# Mutating an antibody against a plasmid stabilization protein

The target is a plasmid stabilization system protein from the bacterial family Desulfovibrionaceae, and the sequence used here may be just one domain of it.

Target sequence: MLIKWAESAHRDIAAILRYFIEIQEKDVGQHLVKRLFATVDILAEFPNSGRPGQVKGTRELVIPDQSYVLVYKVTDHVEIARVLHSRQRWP

The binder is an antibody Fv, made of a heavy and a light variable domain.

Starting design: VH: EVKLVESGGGLVKPGGSLKLSCAASGFTISDSIMSWVRQTPEKRLEWVATIYVPYGIIYSLDSVKGRFTFFRDNARNTLYLQMSSLRSEDTAMYFCSRKETGVSLAYWGQGTLVTVSS VL: DVLMTQTPLSLPVGLGDQASISCRSSQSLVLYKDFNPLEWYLQKPGQSPKLLIYKASNRFSGVPDRFSGSGSGTDFTLKISRVEAEDLGVYYCFQGLVDPSTFGGGTKLEIK

The predicted pose of the binder on its target:
């Protein structure tokens, strides 16, 4: 399936990377981004692998080995809506 | 149509420098994940680096860290590889490549030859 | 580093024959369930490598159905059901899951 990115998802990633730079953990942020893109590749193959999201019409998939969650929508494509810390969202 | 064209290869002595270009058309480099791959004279393929261009994140071989610098020019839609402190083992055909979803190295250029020899 | 071991190194075949190439990784490449980000590339003489198979078994656009990929975990196979002259060249497996990304050593498919 085709993957599209909402501007909010890009802003989330930029904010996460800035945070890790500010706390002098740049390598952690870079590792997270690599795992994030690997997780997006999973969604292109298995778009329904995430759990139903807190917002109606969304789904959520935990980024493997990370405390972050991809929030996405499935229509005729997969749209990555947000990238959030897992403790920020509770089902 | 996705196209990638590498250039800037040539003959250089050990310790020298060279700047390679990867000119792109049919897509925007600033939205892309790009890689450099090299092929040795023995025909072994070796991944050199992956650049997550939107975020400025660079993963590279340890053997090239501190010697190879990666950057882009959005106006020219071109990715650059600045090589310095070149060694004979850096002799290779250098390719750039673009990732697609689910595919690490979906599109390749024709390559540009770098020869490091005294 | 993940070592990618291809066998055989050279594979002489007759046109129309079936061919089979093996790639073994030194650690599992399973990312999620049956998702194995293992790729196969063909480099024809004088050309750049071209993608054939991604996710272990998916043919890339324009790749003939005589090419098939299989396997999971650490053991992967590329098969060509009926070799044609345009299939000759060097085949490489590749993993981009674990840094550094690594290629297999290549398998040269050539005429008997």
């Amino acid at each position: 399936m085709l993957i599209k990115w909402a501007e909010s998802a890009h802003r989330d990633i930029a904010a996460i990377l800035r945070y890790f730079i500010e706390i002098q953990e740049k390598d952690v942020g870079q590792h997270l981004v690599k795992r994030l893109f690997a997780t997006v590749d999973i969604l292109a193959e298995f778009p329904n692998s995430g759990r139903p999201g807190q917002v109606k019409g969304t789904r959520e998939l935990v980024i493997p080995d990370q405390s972050y969650v991809l929030v996405y929508k499935v229509t005729d494509h997969v749209e990555i809506a947000r990238v959030l810390h897992s403790r920020q969202r509770w089902p | 149509e996705v196209k990638l064209v590498e250039s800037g290869g040539g003959l250089v002595k050990p310790g020298g420098s060279l700047k390679l270009s990867c000119a792109a058309s049919g897509f925007t480099i600033s939205d892309s994940i790009m890689s450099w791959v090299r092929q040795t004279p023995e025909k072994r393929l070796e991944w050199v680096a992956t650049i997550y261009v939107p975020y400025g994140i660079i993963y590279s071989l340890d053997s090239v860290k501190g010697r190879f610098t990666f950057f882009r020019d959005n106006a020219r839609n071109t990715l650059y590889l600045q090589m310095s402190s070149l060694r004979s083992e850096d002799t290779a055909m250098y390719f750039c490549s673009r990732k697609e979803t689910g595919v690490s190295l979906a599109y390749w250029g024709q390559g540009t030859l770098v020869t490091v020899s005294s | 580093d993940v070592l990618m071991t291809q066998t055989p190194l050279s594979l002489p075949v007759g046109l129309g024959d079936q061919a089979s190439i093996s790639c073994r990784s030194s650690q599992s490449l399973v990312l999620y369930k049956d998702f194995n980000p293992l790729e196969w590339y063909l480099q024809k003489p004088g050309q750049s490598p071209k993608l054939l198979i991604y996710k272990a078994s998916n043919r890339f656009s324009g790749v003939p159905d005589r090419f098939s990929g299989s396997g999971s975990g650490t053991d992967f196979t590329l098969k060509i059901s009926r070799v044609e002259a345009e299939d000759l060249g060097v085949y490489y497996c590749f993993q981009g899951l674990v840094d550094p990304s690594t290629f297999g050593g290549g398998t040269k498919l050539e005429i008997k």

The site is mostly helical. One stretch of the target contributes H10, I13 and L17, and another runs from Q30 to E45, mixing hydrophobic residues such as F37 and I42 with the charged K34, R35, D41 and E45. Nearby strands and loops add I3, W5, L61 and P64.

Antibody residues are labelled heavy or light and numbered sequentially along each chain, not by an antibody numbering scheme. Residues without a chain label belong to the target. Every structure and every verdict on binding here comes from computation, with nothing measured in the lab. Each design is built on the best design so far and compared with it.

## Heavy T101N + light F35E

Heavy T101N + light F35E is predicted to be very harmful. Beforehand, heavy T101 in CDR-H3 only grazes I3, D41 and A44, while light F35 in CDR-L1 rests against D41, I42, E45 and F46. The mutant cannot be placed reliably on the target, so there are no new contacts to inspect. A glutamate next to D41 and E45 could be repelled, but either mutation may be responsible. Both are dropped.

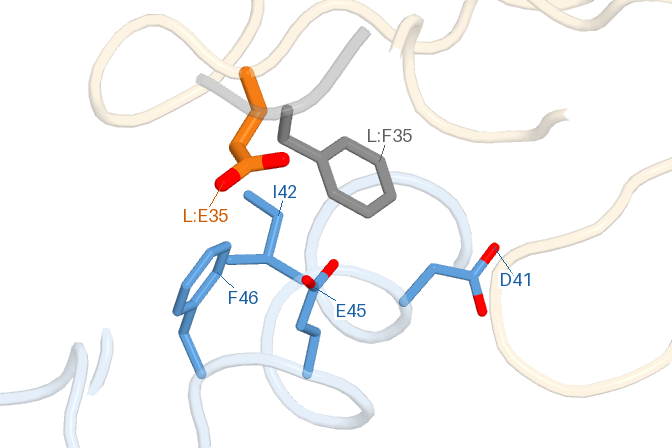
Light F35E near target D41, I42, E45 and F46, with the old side chain in gray, the new one in orange and target residues in blue. Only one of the repeated predictions is pictured each time, with dashes for its possible hydrogen bonds; the text counts only contacts that most of the models share.

## Heavy Y52L + light D99N

The predicted effect of heavy Y52L + light D99N is damaging. In CDR-H2, leucine keeps the tyrosine's contact with F37 and adds V33. In CDR-L3, light D99 forms a salt bridge with K34, which the neutral asparagine reduces to a hydrogen bond. Elsewhere, heavy Y55 loses L17 and light F35 loses F46. Giving up the charge pair is a plausible cost, though the leucine may share the blame. The starting design stays.

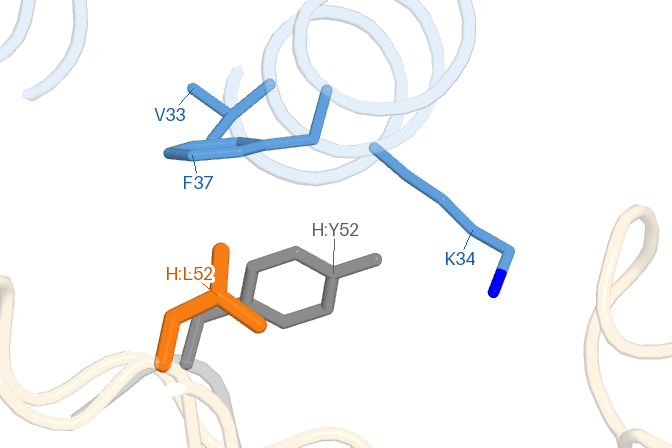
Heavy Y52L beside target V33, K34 and F37.

## Heavy Y59R + light D99Y

Heavy Y59R + light D99Y is predicted to be severely damaging and is discarded. Heavy Y59 in CDR-H2 normally hydrogen-bonds to the backbone of Q30 and lies against Q30 and K34. With both mutations, no trustworthy complex emerges. The pair removes the acidic partner of K34 and puts a positive charge near it, and either change could be unfavorable.

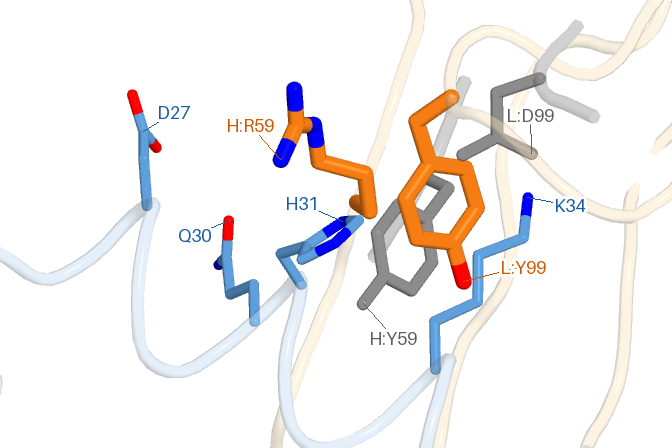
Heavy Y59R + light D99Y with target D27, Q30, H31 and K34.

## Heavy I57R + light G96A

Combining heavy I57R + light G96A is predicted to be harmful. Heavy I57 in CDR-H2 nestles against L17, Q30 and V33, and arginine retains only L17. Light residue 96 in CDR-L3 just brushes K34 as either glycine or alanine. Light F35 also loses F46, and light K55 no longer packs against E45. A long, charged side chain may fit poorly where the isoleucine sits, but the alanine cannot be ruled out. Neither is kept.

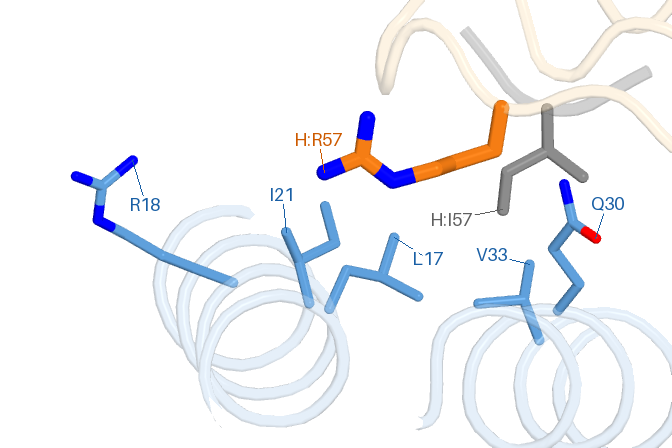
Heavy I57R among target L17, R18, I21, Q30 and V33.

## Heavy T101K

On its own, heavy T101K is predicted to be very harmful. Lysine might look like a natural partner for nearby D41, yet the mutant has no dependable binding pose. The threonine's faint contacts with I3, D41 and A44 do not explain so large a loss. An opposite charge in the neighborhood is no guarantee of a salt bridge, and the mutation is dropped.

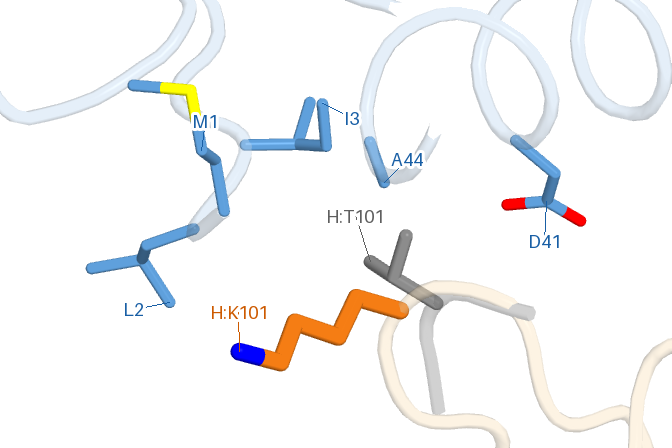
Heavy T101K near target M1, L2, I3, D41 and A44.

## Heavy I57N + light L97D

Heavy I57N + light L97D is predicted to be tolerated, with no real gain. Asparagine holds on to Q30 and V33 but loses L17. In CDR-L3, light L97 only skims K34 and R35, whereas aspartate forms a salt bridge with R35 and uses its backbone to hydrogen-bond to K34. The new polar contacts may offset the lost packing, or both changes may matter little. The starting design remains the best design so far.

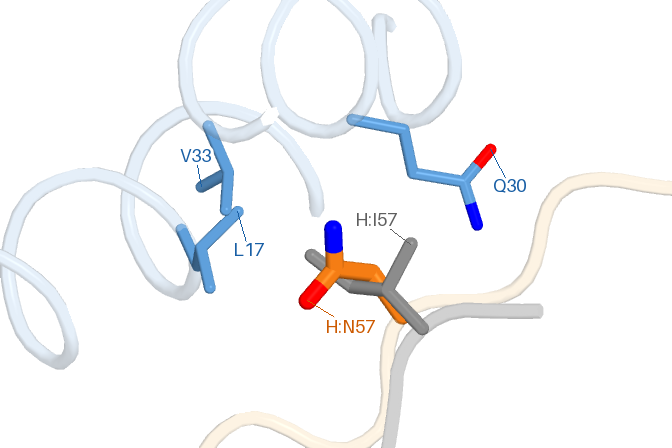
Heavy I57N next to target L17, Q30 and V33.

## Heavy T101Y

Heavy T101Y is predicted to be helpful. Where threonine hardly reaches the target, tyrosine packs against I3 and V40 and hydrogen-bonds to W5. Heavy Y52 also picks up a contact with K34.

Tyrosine seems to suit this spot because it offers both a broad ring for the hydrophobic side chains and a polar tip for the tryptophan. Lysine and asparagine, tried here earlier, lack that combination. This becomes the best design so far.

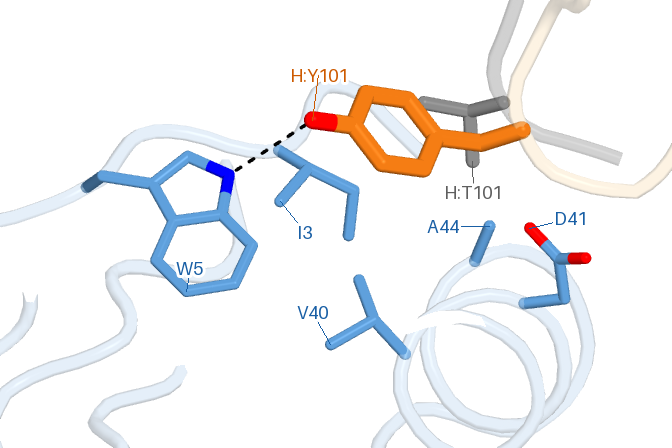
Heavy T101Y with target I3, W5, V40, D41 and A44.

## Light L97P

The prediction for light L97P is harmful. Proline keeps the leucine's faint contact with K34 but loses the one with R35. In neighboring CDR-L1, light L31 loses A38 while light F35 gains E45. Since the leucine contributes so little directly, the cost may come from proline constraining the CDR-L3 backbone. Leucine is retained.

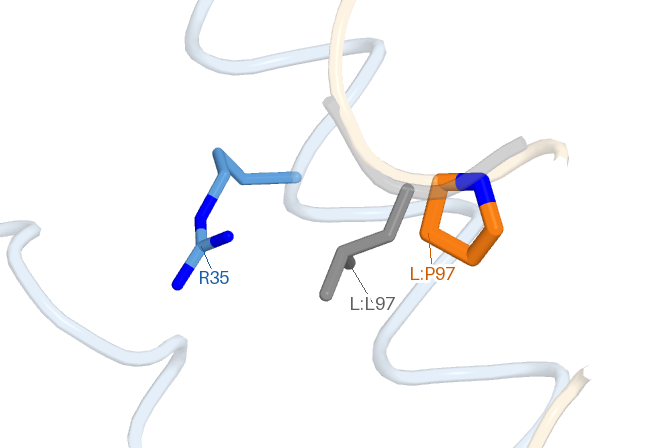
Light L97P near target R35.

## Heavy G102K + light V98Y

Heavy G102K + light V98Y is predicted to be harmless but no improvement. In CDR-H3, lysine preserves the glycine's backbone hydrogen bond to D41, lies along D41, A44 and E45, and forms a salt bridge with E45. Light residue 98 in CDR-L3 stays at the fringe of K34 as either valine or tyrosine.

The extra contacts bring no net predicted benefit, perhaps because burying charges and immobilizing a flexible lysine carry costs of their own. The pair is not carried forward.

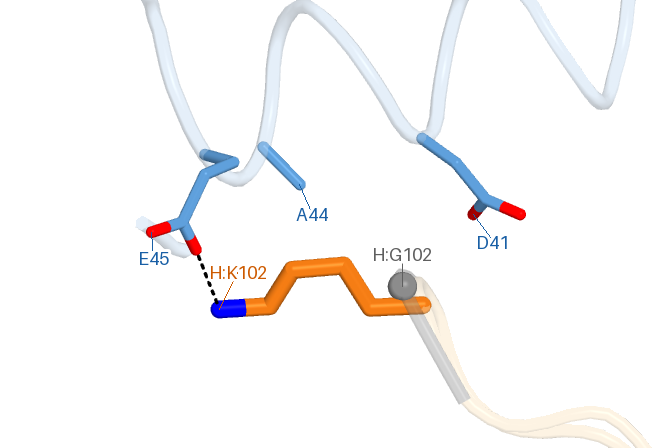
Heavy G102K alongside target D41, A44 and E45.

## Light D99R

Light D99R is predicted to be highly damaging. The aspartate's salt bridge with K34 becomes impossible, and no convincing complex is found. Arginine would bring a bulky positive group up to a lysine, so repulsion and crowding are likely causes. This single mutation fits the poor results of the pairs containing light D99N and light D99Y, which also remove the acid. The aspartate stays.

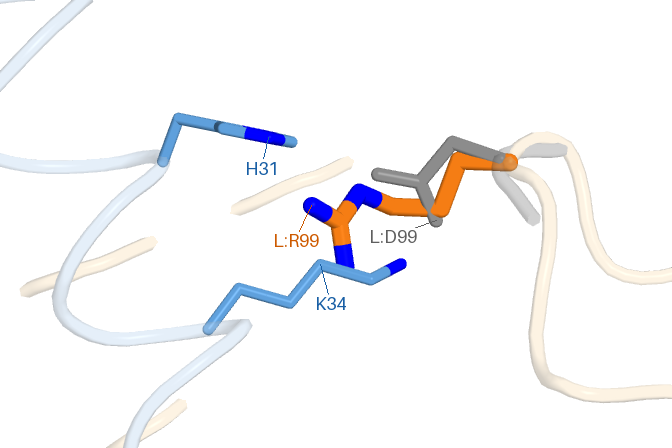
Light D99R laid onto the earlier design's pose, with target H31 and K34.

## Light L31F

Light L31F is predicted to be advantageous. In the best design so far, this CDR-L1 leucine touches A38, I42 and P64. Phenylalanine keeps them all and extends to R35 and T39, suggesting that the larger ring fills this largely nonpolar patch more completely.

The surroundings adjust too. Light Y32 gains P64 and the backbone of light G96 hydrogen-bonds to K34, while heavy Y52 loses K34, heavy Y55 loses L17 and light F35 loses D41. The mutation joins heavy T101Y in the best design so far.

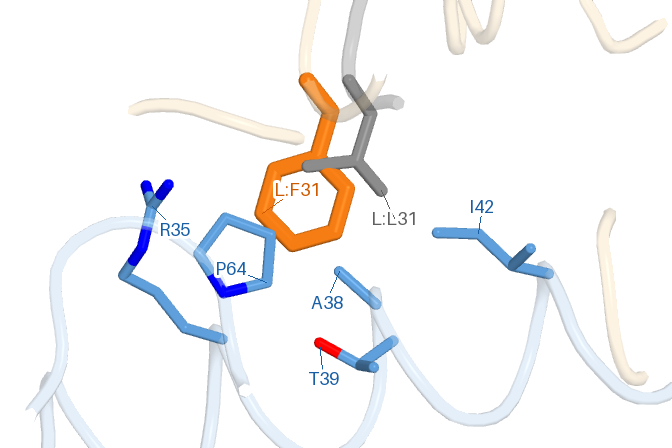
Light L31F against target R35, A38, T39, I42 and P64.

## Light V98L

Light V98L comes out as tolerated in the prediction, with essentially no change. Leucine, like valine, makes only glancing contact with K34. As with the earlier tyrosine, a larger side chain here finds nothing more to grip. Valine is kept.

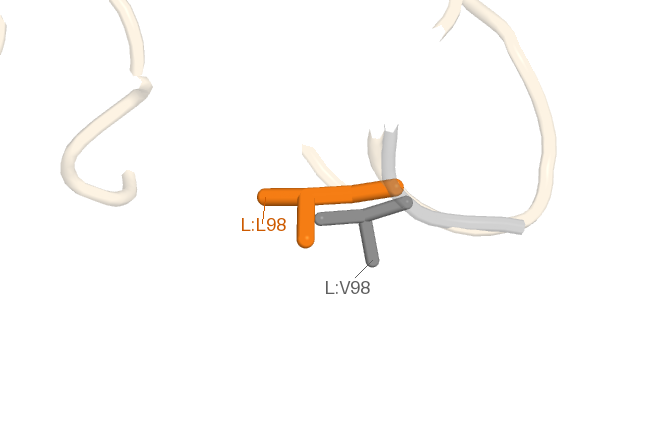
Light V98L, with no target residue close enough to be drawn.

## Heavy P54K + heavy Y59F

Together, heavy P54K + heavy Y59F are predicted to be helpful. Both lie in CDR-H2. The proline has no consistent contact with the target, whereas lysine rests against H10. Phenylalanine gives up the tyrosine's hydrogen bond to the Q30 backbone but packs against H31 and K34 as well as Q30. Heavy Y52 regains K34, and heavy Y55 regains L17.

The loop appears to settle more closely on the helices, whether through the removal of proline, the repositioned ring or both. The pair is carried forward in the best design so far.

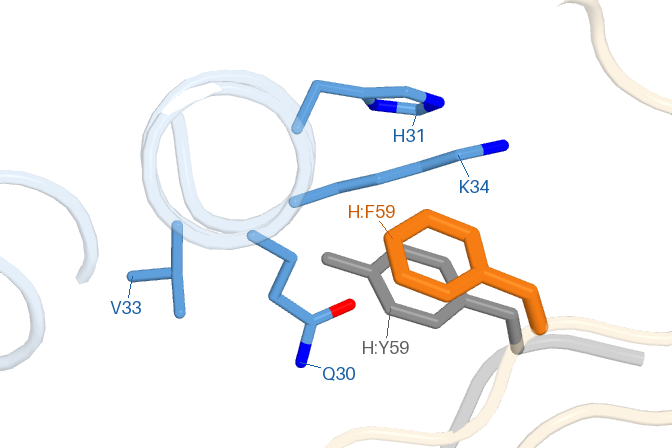
Heavy Y59F beside target Q30, H31, V33 and K34.

## Light Y32L

Light Y32L is predicted to be harmless, leaving the design about level. The CDR-L1 tyrosine touches I42, L61 and P64, and leucine loses only L61. Meanwhile light F35 gains F46, and light K55 in CDR-L2 hydrogen-bonds to the backbone of D41. A smaller hydrophobic side chain seems sufficient here, but with no gain the tyrosine stays.

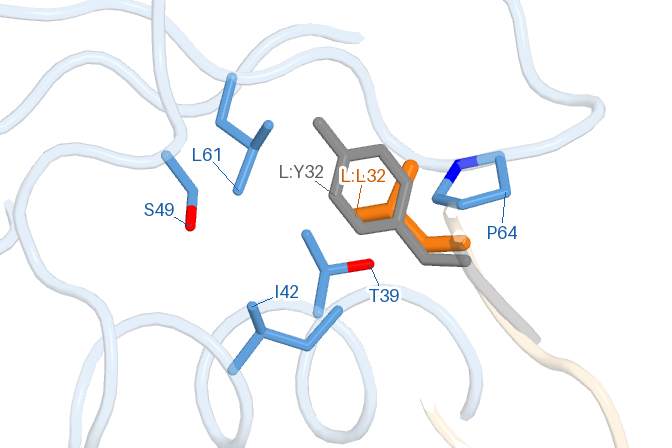
Light Y32L among target T39, I42, S49, L61 and P64.

## Light L97M

The predicted effect of light L97M is neutral. Methionine trades the leucine's marginal contact with K34 for packing against A38. That it is tolerated supports the idea that proline's problem here lies in the backbone. The mutation is not adopted.

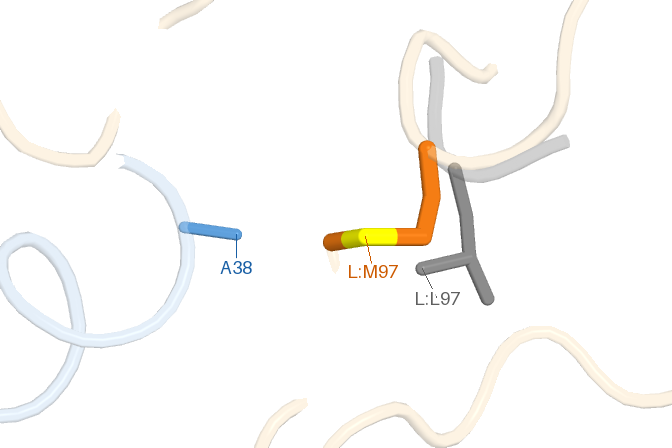
Light L97M next to target A38.

## Light F35V

Light F35V is predicted to be tolerated, with no overall shift. The ring's contacts with D41 and I42 disappear, and valine merely grazes F46. Light K55 gains a hydrogen bond to the D41 backbone, which may compensate. The ring therefore looks dispensable, so its loss alone is unlikely to explain the earlier result with heavy T101N + light F35E. Phenylalanine remains.

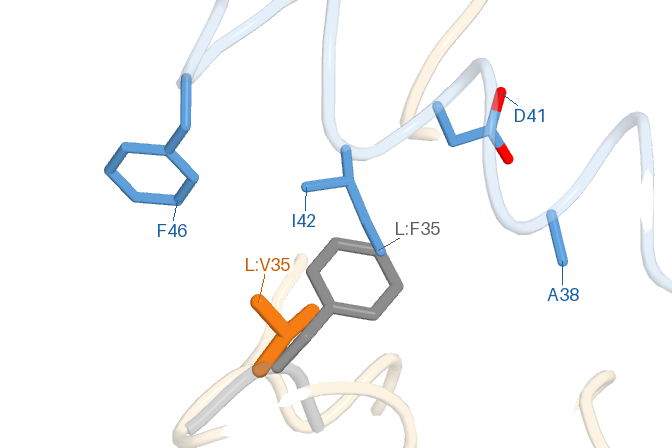
Light F35V near target A38, D41, I42 and F46.

## Heavy Y55E + heavy I57F

Heavy Y55E + heavy I57F is predicted to be very damaging. Heavy Y55 in CDR-H2 hydrogen-bonds to H10 and packs against I13, L17 and F37. Glutamate keeps the hydrogen bond and I13 but loses L17 and F37. At heavy 57, phenylalanine keeps L17 and shifts from Q30 and V33 toward I13 and A14. Heavy Y52 and heavy F59 both exchange K34 for V33, and light N58 loses a hydrogen bond to E45, although light S101 gains one to K34.

Putting a charge in place of a ring on this hydrophobic patch is a likely cost, but the bulkier neighbor may also displace the loop. The pair is rejected.

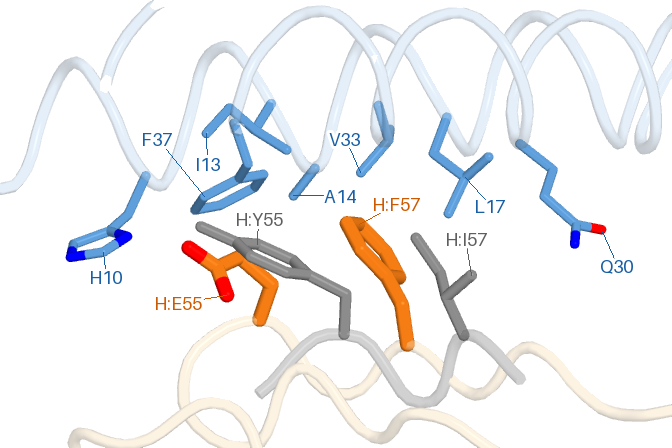
Heavy Y55E + heavy I57F with target H10, I13, A14, L17, Q30, V33 and F37.

## The final design

The overall best design carries heavy P54K + heavy Y59F + heavy T101Y + light L31F. Its modelled interface is confident, and it is predicted to be a large improvement on the start.

Final design: VH: EVKLVESGGGLVKPGGSLKLSCAASGFTISDSIMSWVRQTPEKRLEWVATIYVKYGIIFSLDSVKGRFTFFRDNARNTLYLQMSSLRSEDTAMYFCSRKEYGVSLAYWGQGTLVTVSS VL: DVLMTQTPLSLPVGLGDQASISCRSSQSLVFYKDFNPLEWYLQKPGQSPKLLIYKASNRFSGVPDRFSGSGSGTDFTLKISRVEAEDLGVYYCFQGLVDPSTFGGGTKLEIK

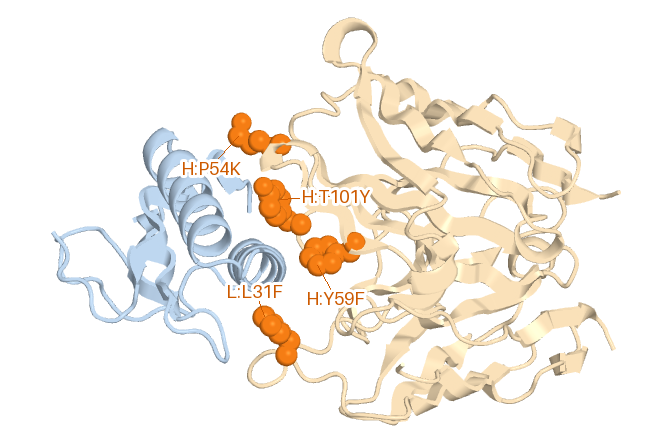
The whole final complex, with the target in pale blue, the binder in pale orange and the side chains that differ from the start as orange spheres.

## What this target wants from a binder

The predictions favor aromatic rings on the target's hydrophobic patches. The clearest cases are tyrosine at heavy 101, reaching I3, W5 and V40, and phenylalanine at light 31, spanning R35 to I42 and P64. In CDR-H2, they favor keeping heavy Y52, Y55 and I57 around I13, L17, V33 and F37, with heavy K54 and F59 supported only as a pair.

Among the charges, the best evidence is for an acid at light 99, facing K34. Heavy K99 pairs with D41 and light K55 with E45 in both the starting and final models, though neither is mutated here. Light 32, 35, 97 and 98 accept other hydrophobic side chains without predicted gain.

The predictions argue against arginine at light 99, lysine at heavy 101 and proline at light 97. Charged replacements at heavy 55, 57 and 59 and at light 35 also look risky, although each appears only alongside another mutation. The designs that add salt bridges merely break even, so the predictions favor preserving the existing charge pairs and improving the packing around them.